Nanobody design against a DUF3368 domain-containing protein

The starting design is a 122-residue nanobody that lays its three CDRs and part of its framework across helices and loops of the target, a DUF3368 domain-containing protein from a Candidatus Woesearchaeota archaeon. All structures and binding effects here are computed, so experiments could show something different.

Target: MAKVVVVNSSPIIAFGKIGRLEILSKLFSNIHISEQVYKEIIFKPNYAETIAVKKAVEEDNWVKVHKSREVTNLLGVGESSSLGLALKLKQPLIIDDKKAVFIANTLGIECHGTLYVILLALKKKIIMNKKEAIDVVNHLISNKLYLSSDVLSEFYAMLEKIKV

Starting nanobody: QVQLVESGGGLVQAGASLRLSCAASGSSITSRLSVMGWYRQAPGKQRELVAAINSGGGITNYADSVKGRFTISRDRAKNMVYLQMNSLKPEDTAVYYCNFLRRVDNELLQSWGQGTQVTVSS

Backbone model:
């Protein structure tokens, strides 16, 4: 995974909700989001995840906001602009939406889901052990990150293979 | 430039079948990095995905409302995409649009057809 990534709203909100945005800042030198994604995040101003992301953008400056084209009508505004930004910057995309993943894969755009970030964090010893990785996933689920059984099964299979 | 022309729409009774065709012409129609699909828009509603297929023809995506009833396919030699619609219901009534999304270098290009009306009477 490159040191620079584009992130859609769902993954960054998910880490914000569980108070673990530092996972992203420790893995990546820069996180890039579209203006459309940022507007979606800050629409609800008093939530903890909103406050944390605003701080990352406005005070700490490790999340960068970009103008981006909505490159297709086939996806929601956040997904479409995130895809456009990933193409513009020639960087990987962190995104969970199944239609967006289908389009990205078909169009040769490197993309990964939120759970991949957790596996990478474990490999880089930002998440210290497999128990912590499982606890993070459970925390994300309890804070309403929707994950299909197929995605969860793949995560646990890959988790087992990681040697820490 | 890509031009998309839909055909095959019409008025049918509930339970009937229709086959929509989308003919693609122009530059970059043979791109390996492309998605073709069918979208529909009923009066007063937003345009929604019906079915999409990748350039190779082996990977498809369907709306839940049409799974098991509709089949998307393509004929790469003729630059055609088809939507076989079986067991049609009145709620399938809409204008059906063909879409072609493709990657050229680091840009995405999108083309829409003008649409073909499908009307399903009860």
């Amino acid at each position: 995974m490159a040191k620079v990534v584009v992130v859609n709203s769902s993954p960054i909100i998910a880490f914000g909700k569980i108070g673990r945005l530092e996972i992203l800042s420790k893995l990546f030198s820069n996180i890039h989001i579209s203006e459309q994604v940022y507007k979606e995040i800050i629409f609800k101003p008093n939530y903890a995840e909103t406050i944390a992301v605003k701080k990352a953008v406005e005070e700490d400056n490790w999340v960068k906001v970009h103008k981006s084209r909505e490159v297709t009508n086939l996806l929601g505004v956040g997904e479409s602009s995130s895809l456009g930004l990933a193409l513009k910057l020639k960087q990987p995309l962190i995104i969970d939406d199944k239609k967006a993943v289908f389009i990205a894969n078909t169009l040769g755009i490197e993309c990964h889901g939120t759970l991949y970030v957790i596996l990478l964090a474990l490999k880089k010893k930002i998440i210290m052990n497999k128990k912590e990785a499982i606890d993070v996933v459970n925390h994300l689920i309890s804070n309403k990150l929707y994950l299909s059984s197929d995605v969860l099964s793949e995560f646990y299979a890959m988790l087992e293979k990681i040697k820490v | 430039q890509v031009q998309l022309v839909e055909s095959g729409g019409g008025l049918v009774q509930a339970g009937a079948s229709l086959r929509l065709s989308c003919a693609a012409s122009g530059s970059s129609i043979t791109s390996r990095l492309s998605v073709m699909g069918w979208y529909r828009q009923a009066p007063g509603k937003q345009r929604e995905l019906v079915a999409a297929i990748n350039s190779g023809g082996g990977i498809t995506n369907y709306a839940d409302s049409v799974k098991g009833r509709f089949t998307i396919s393509r004929d790469r030699a003729k630059n055609m995409v088809y939507l076989q619609m079986n067991s049609l219901k009145p709620e399938d009534t809409a204008v059906y649009y063909c879409n072609f999304l493709r990657r050229v270098d680091n840009e995405l290009l999108q083309s829409w057809g003008q649409g073909t009306q499908v009307t399903v009477s009860s």

Numbering is sequential along each chain, not by an antibody scheme. CDR1 and CDR2 cover a largely nonpolar helical face formed by target Phe102, Thr106 and Leu107. In CDR3, Leu101, Arg103 and Leu108 converge on target Leu107, while Gln110 hydrogen-bonds to the target loop at Thr72 and Asn73. Framework Tyr39 and Trp112 rest against Leu74 of that loop. Each design below is compared with its template, the best design up to that point.

1. With N54T in CDR2 and R102Y in CDR3, predicted binding is reduced. In the template, binder Asn54 lies against target Thr106, and binder Arg102 only grazes target Leu107. The variant has no reliable pose, so the cause is unclear, and neither change is kept.

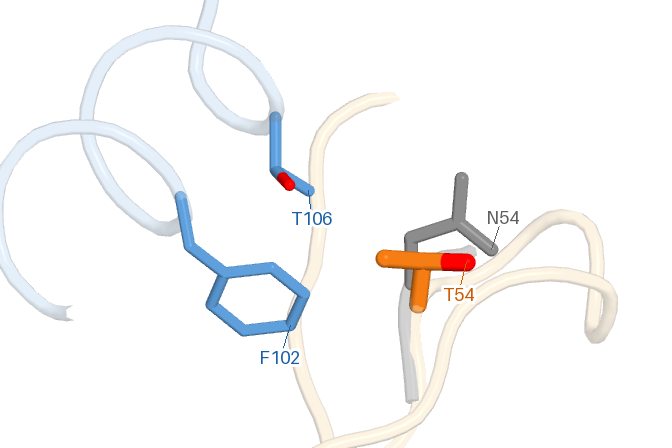
N54T near target Phe102 and Thr106, with the old side chain gray, the new one orange and target residues blue. Each close-up shows one of several predicted models, with close polar atoms joined by dashes; only those that persist from model to model count as bonds in the text.

2. R102I and R103M, both in CDR3, rank far lower. Binder Arg103 normally touches target Leu87 and Leu107 and hydrogen-bonds to the backbone of target Leu107 and Gly108. Methionine's side chain cannot donate those bonds, a plausible cause, although the new pose is uncertain and R102I may contribute.

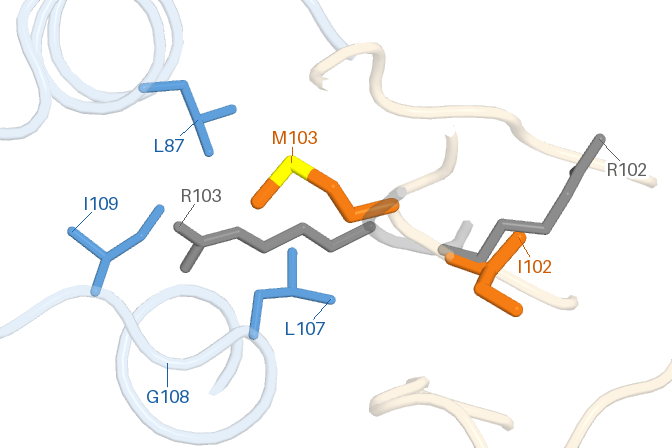
R103M and R102I with target Leu87, Leu107, Gly108 and Ile109.

3. The design with L33V in CDR1 and N54V is predicted to bind far worse. The original side chains sit on target Leu107 and Thr106, respectively. Valine branches close to the backbone and may fit this helix poorly, but there is no dependable pose to check.

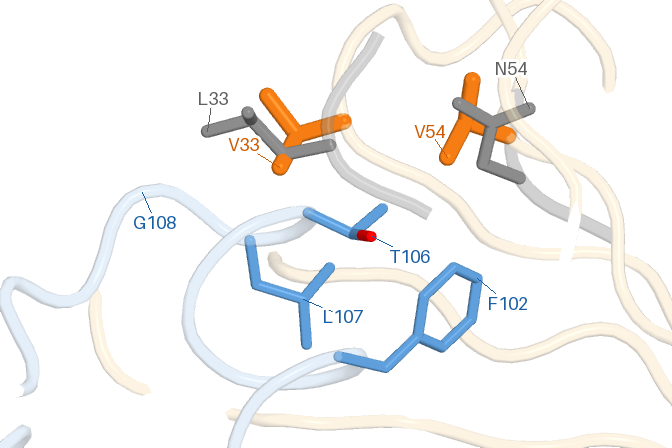
L33V and N54V with target Phe102, Thr106, Leu107 and Gly108.

4. N54D with Q110Y greatly reduces predicted binding. The first puts a charge beside target Thr106, and the second swaps the amide that bonds to target Thr72 and Asn73 for a bulky ring. Either could be disruptive, and the complex cannot be placed with confidence.

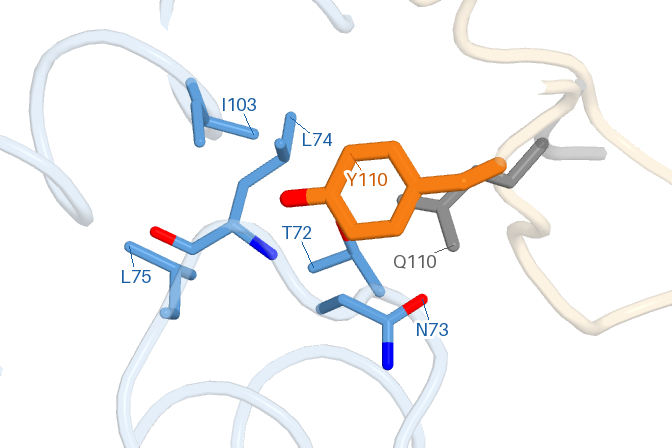
Q110Y laid onto the template's pose, with target Thr72, Asn73, Leu74, Leu75 and Ile103.

5. N106D and Q110E, both in CDR3, improve predicted binding. Where binder Asn106 only brushes target Leu87 and Lys90, aspartate forms a salt bridge with that lysine. Binder Glu110 keeps glutamine's reach, hydrogen-bonding to target Thr72 and the backbone of Asn73. The backbone of binder Leu108 also gains a bond to target Arg69, while binder Trp112 leaves target Leu74. Both acids appear to suit their polar surroundings, and both enter the template.

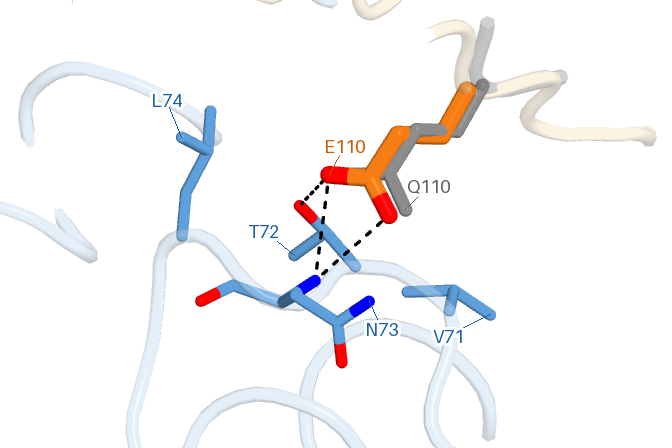
Q110E with target Val71, Thr72, Asn73 and Leu74.

6. S34K in CDR1 with D106R ranks lower. Binder position 34 hardly meets the target as either residue. Binder Arg106 finds a hydrogen bond to the backbone of target Lys88, but replaces the salt bridge with a positive charge close to target Lys90. Repulsion is a likely explanation.

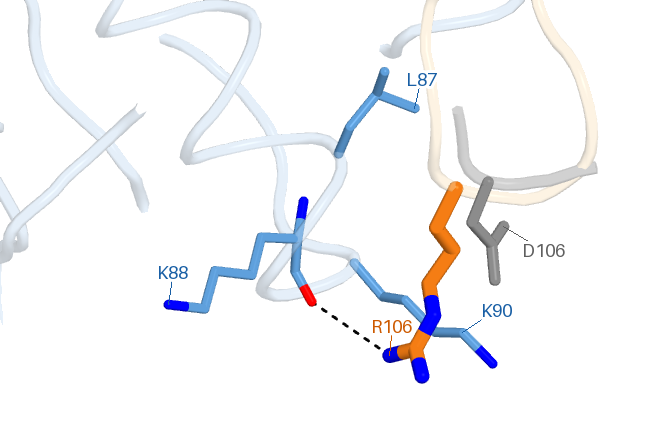
D106R with target Leu87, Lys88 and Lys90.

7. With D106N and L108V in CDR3, predicted binding is essentially unchanged. The salt bridge goes, and the shorter valine keeps target Val71 and Leu107 but loses Leu83, Leu87 and the bond to Arg69. New packing of binder Leu101 on target Ile103 and binder Trp112 on target Leu74 may compensate. The salt bridge therefore seems dispensable in this setting. The template stays as it is.

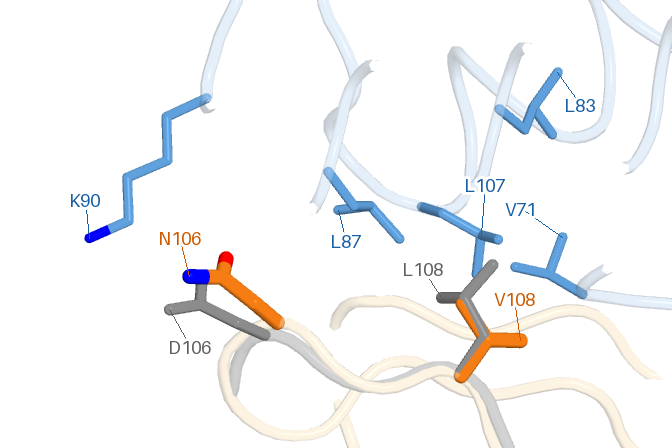
L108V and D106N with target Val71, Leu83, Leu87, Lys90 and Leu107.

8. L33I in CDR1 with N61D in CDR2 is predicted to bind worse. Binder position 33 still contacts target Leu107, and position 61 still contacts target Phe102, so the contacts do not explain the drop. Altered branching or a carboxylate against an aromatic ring might be responsible.

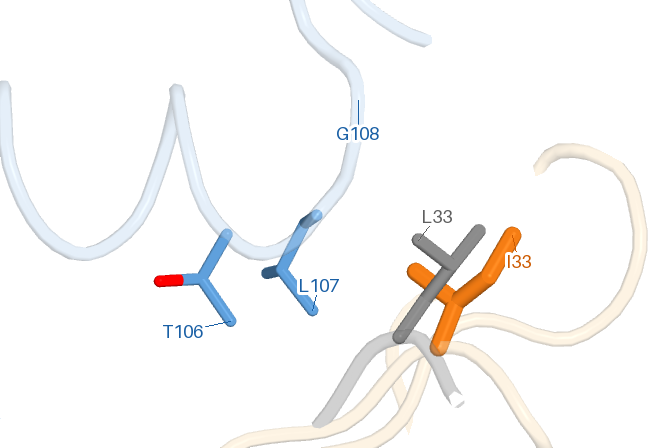
L33I with target Thr106, Leu107 and Gly108.

9. T30N in CDR1 and I59R in CDR2 rank higher and are carried forward. Binder position 30 has no lasting target contact before or after. Binder Ile59 rests on target Phe102, whereas arginine only skims it. The gain has no evident source in the contacts, but it suggests that position 59 need not be hydrophobic.

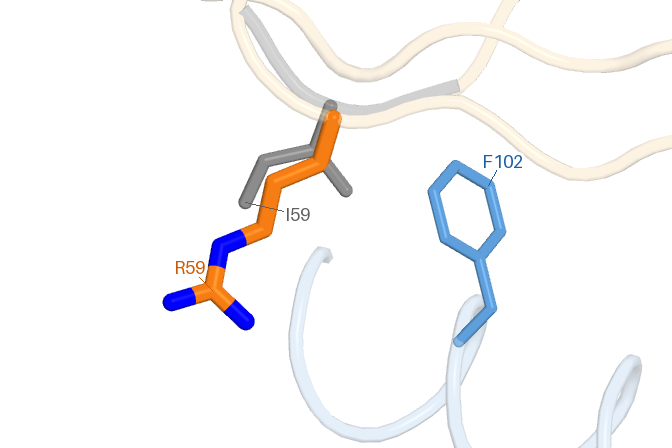
I59R with target Phe102.

10. L33V with N54P sharply reduces predicted binding. The new side chains still meet target Leu107 and Thr106, but binder Val35 loses its contact with that threonine. Proline may distort CDR2, and valine may fill leucine's space less well. Every design altering binder position 33 or 54 has ranked lower, though never with that change alone.

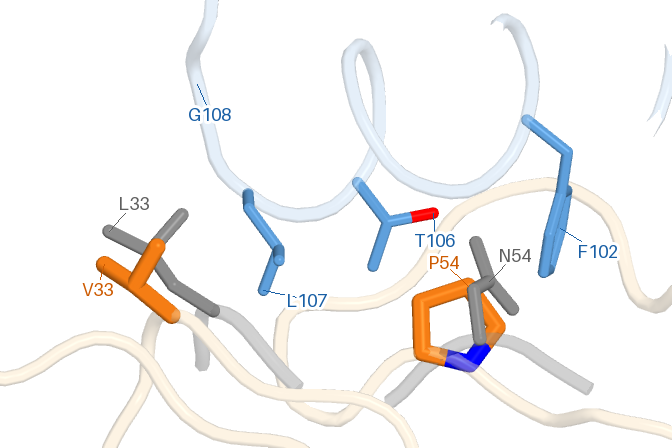
L33V and N54P with target Phe102, Thr106, Leu107 and Gly108.

11. L101D and D106Y, both in CDR3, rank far lower. In the template, binder Leu101 nestles among target Thr72, Leu74 and Leu107, where burying a charge would probably be costly. Tyrosine also cannot form the salt bridge to target Lys90. No trustworthy pose emerges to confirm either explanation.

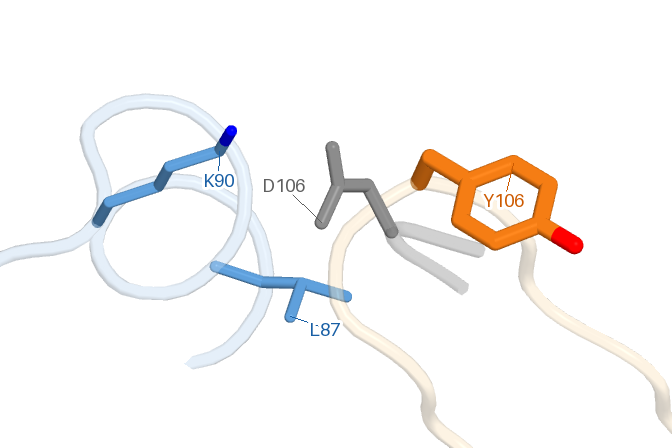
D106Y laid onto the template's pose, with target Leu87 and Lys90.

12. The design with V35H in CDR1 and R59V in CDR2 is predicted to bind worse. Binder His35 keeps valine's contacts with target Phe102, Ile103 and Thr106 and adds a hydrogen bond to the threonine, while binder Val59 restores packing on target Phe102. Despite these and other gains, binder Asn99 loses target Leu74, and binder Leu101 and Glu110 stop packing against target Thr72. The larger histidine may be nudging CDR3 off that loop.

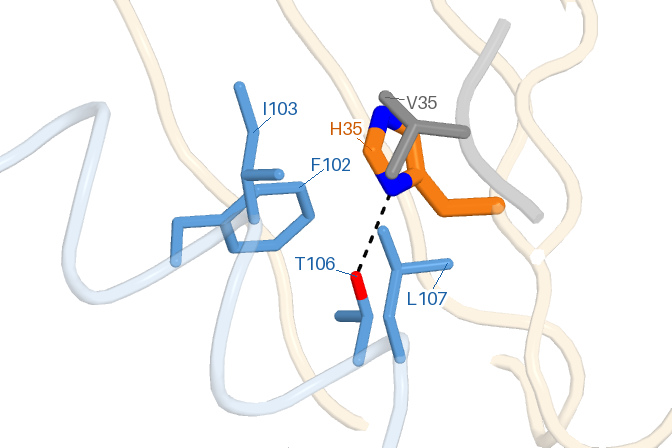
V35H with target Phe102, Ile103, Thr106 and Leu107.

13. With I29V in CDR1 and L109Y in CDR3, predicted binding is improved, and both join the template. Neither position makes a persistent target contact before or after, although binder Glu110 now also lies against target Asn73. An indirect effect on loop shape is possible.

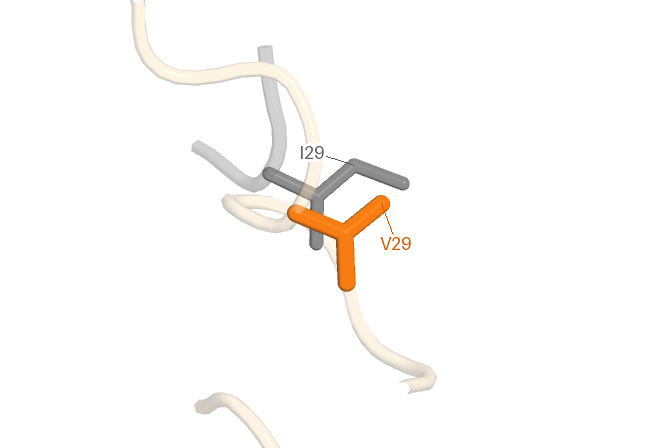
I29V, with no target residue near enough to be drawn.

14. N99P and R103E, both in CDR3, greatly reduce predicted binding. Binder Asn99 touches target Leu74 in the template, and proline could strain the base of CDR3. Glutamate cannot replace binder Arg103 as a donor to the backbone of target Leu107 and Gly108. Both explanations are tentative because the new pose is unresolved.

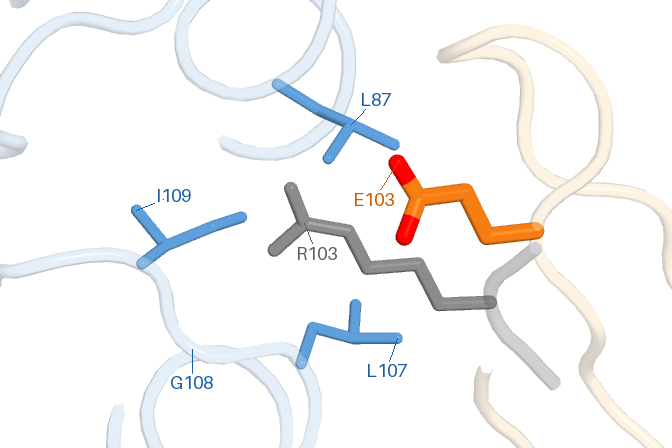
R103E with target Leu87, Leu107, Gly108 and Ile109.

15. E107D and E110D, both in CDR3, rank far lower. Binder position 107 goes from grazing target Leu87 to a salt bridge with target Arg69, and some packing is gained elsewhere. However, binder Asp110 loses glutamate's bonds to target Thr72 and Asn73, and framework Tyr39 and Arg47 also lose hydrogen bonds to target Asn73. With charge preserved, the likely problem is aspartate's shorter reach.

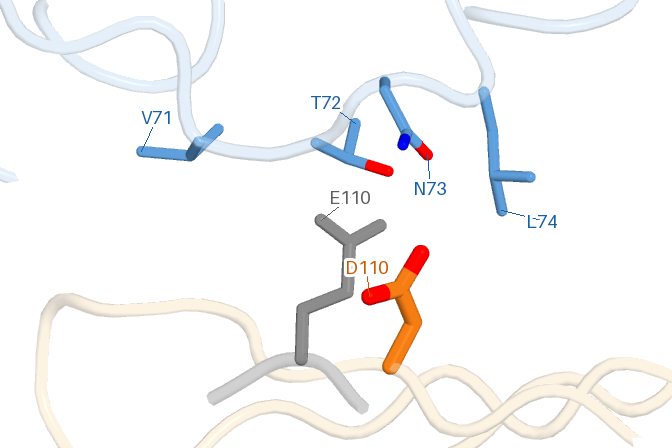
E110D with target Val71, Thr72, Asn73 and Leu74.

The best overall is design 13, which carries I29V, T30N, I59R, N106D, L109Y and Q110E. It has a confidently modelled interface and is predicted to bind far better than the start.

Final nanobody: QVQLVESGGGLVQAGASLRLSCAASGSSVNSRLSVMGWYRQAPGKQRELVAAINSGGGRTNYADSVKGRFTISRDRAKNMVYLQMNSLKPEDTAVYYCNFLRRVDDELYESWGQGTQVTVSS

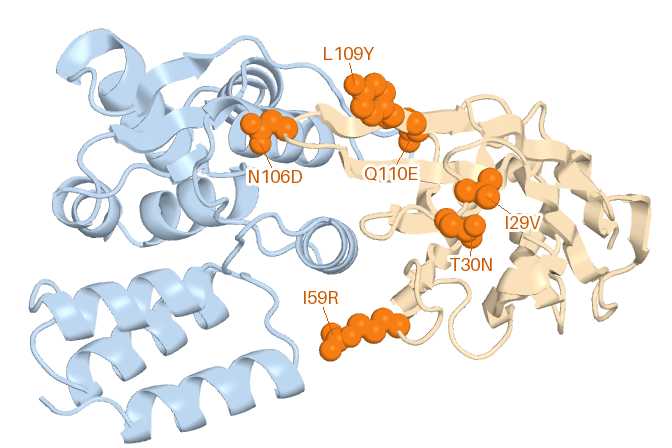
The whole final complex, with the target pale blue, the binder pale orange and side chains that differ from the start as orange spheres.

For this target, the predictions favor a nonpolar center with well-placed polar edges. Binder Leu33, Val35 and Leu101 cover the helix around target Thr106 and Leu107, with leucine, or possibly valine, at binder position 108. Neutral asparagines are preferred at binder positions 54 and 61. At the edges, binder Arg103 bonds to the backbone at the helix's end, and binder Asp106 pairs with target Lys90. Binder Glu110, Tyr39 and Arg47 hold the loop around target Asn73.

Since all changes come in pairs, the warnings are inferences. On the binder, the predictions argue against beta-branched residues at 33, histidine at 35, replacing Asn54 or Arg103, acids at 61 or 101, proline at 99, positive charge at 106, and a shorter or much bulkier side chain at 110.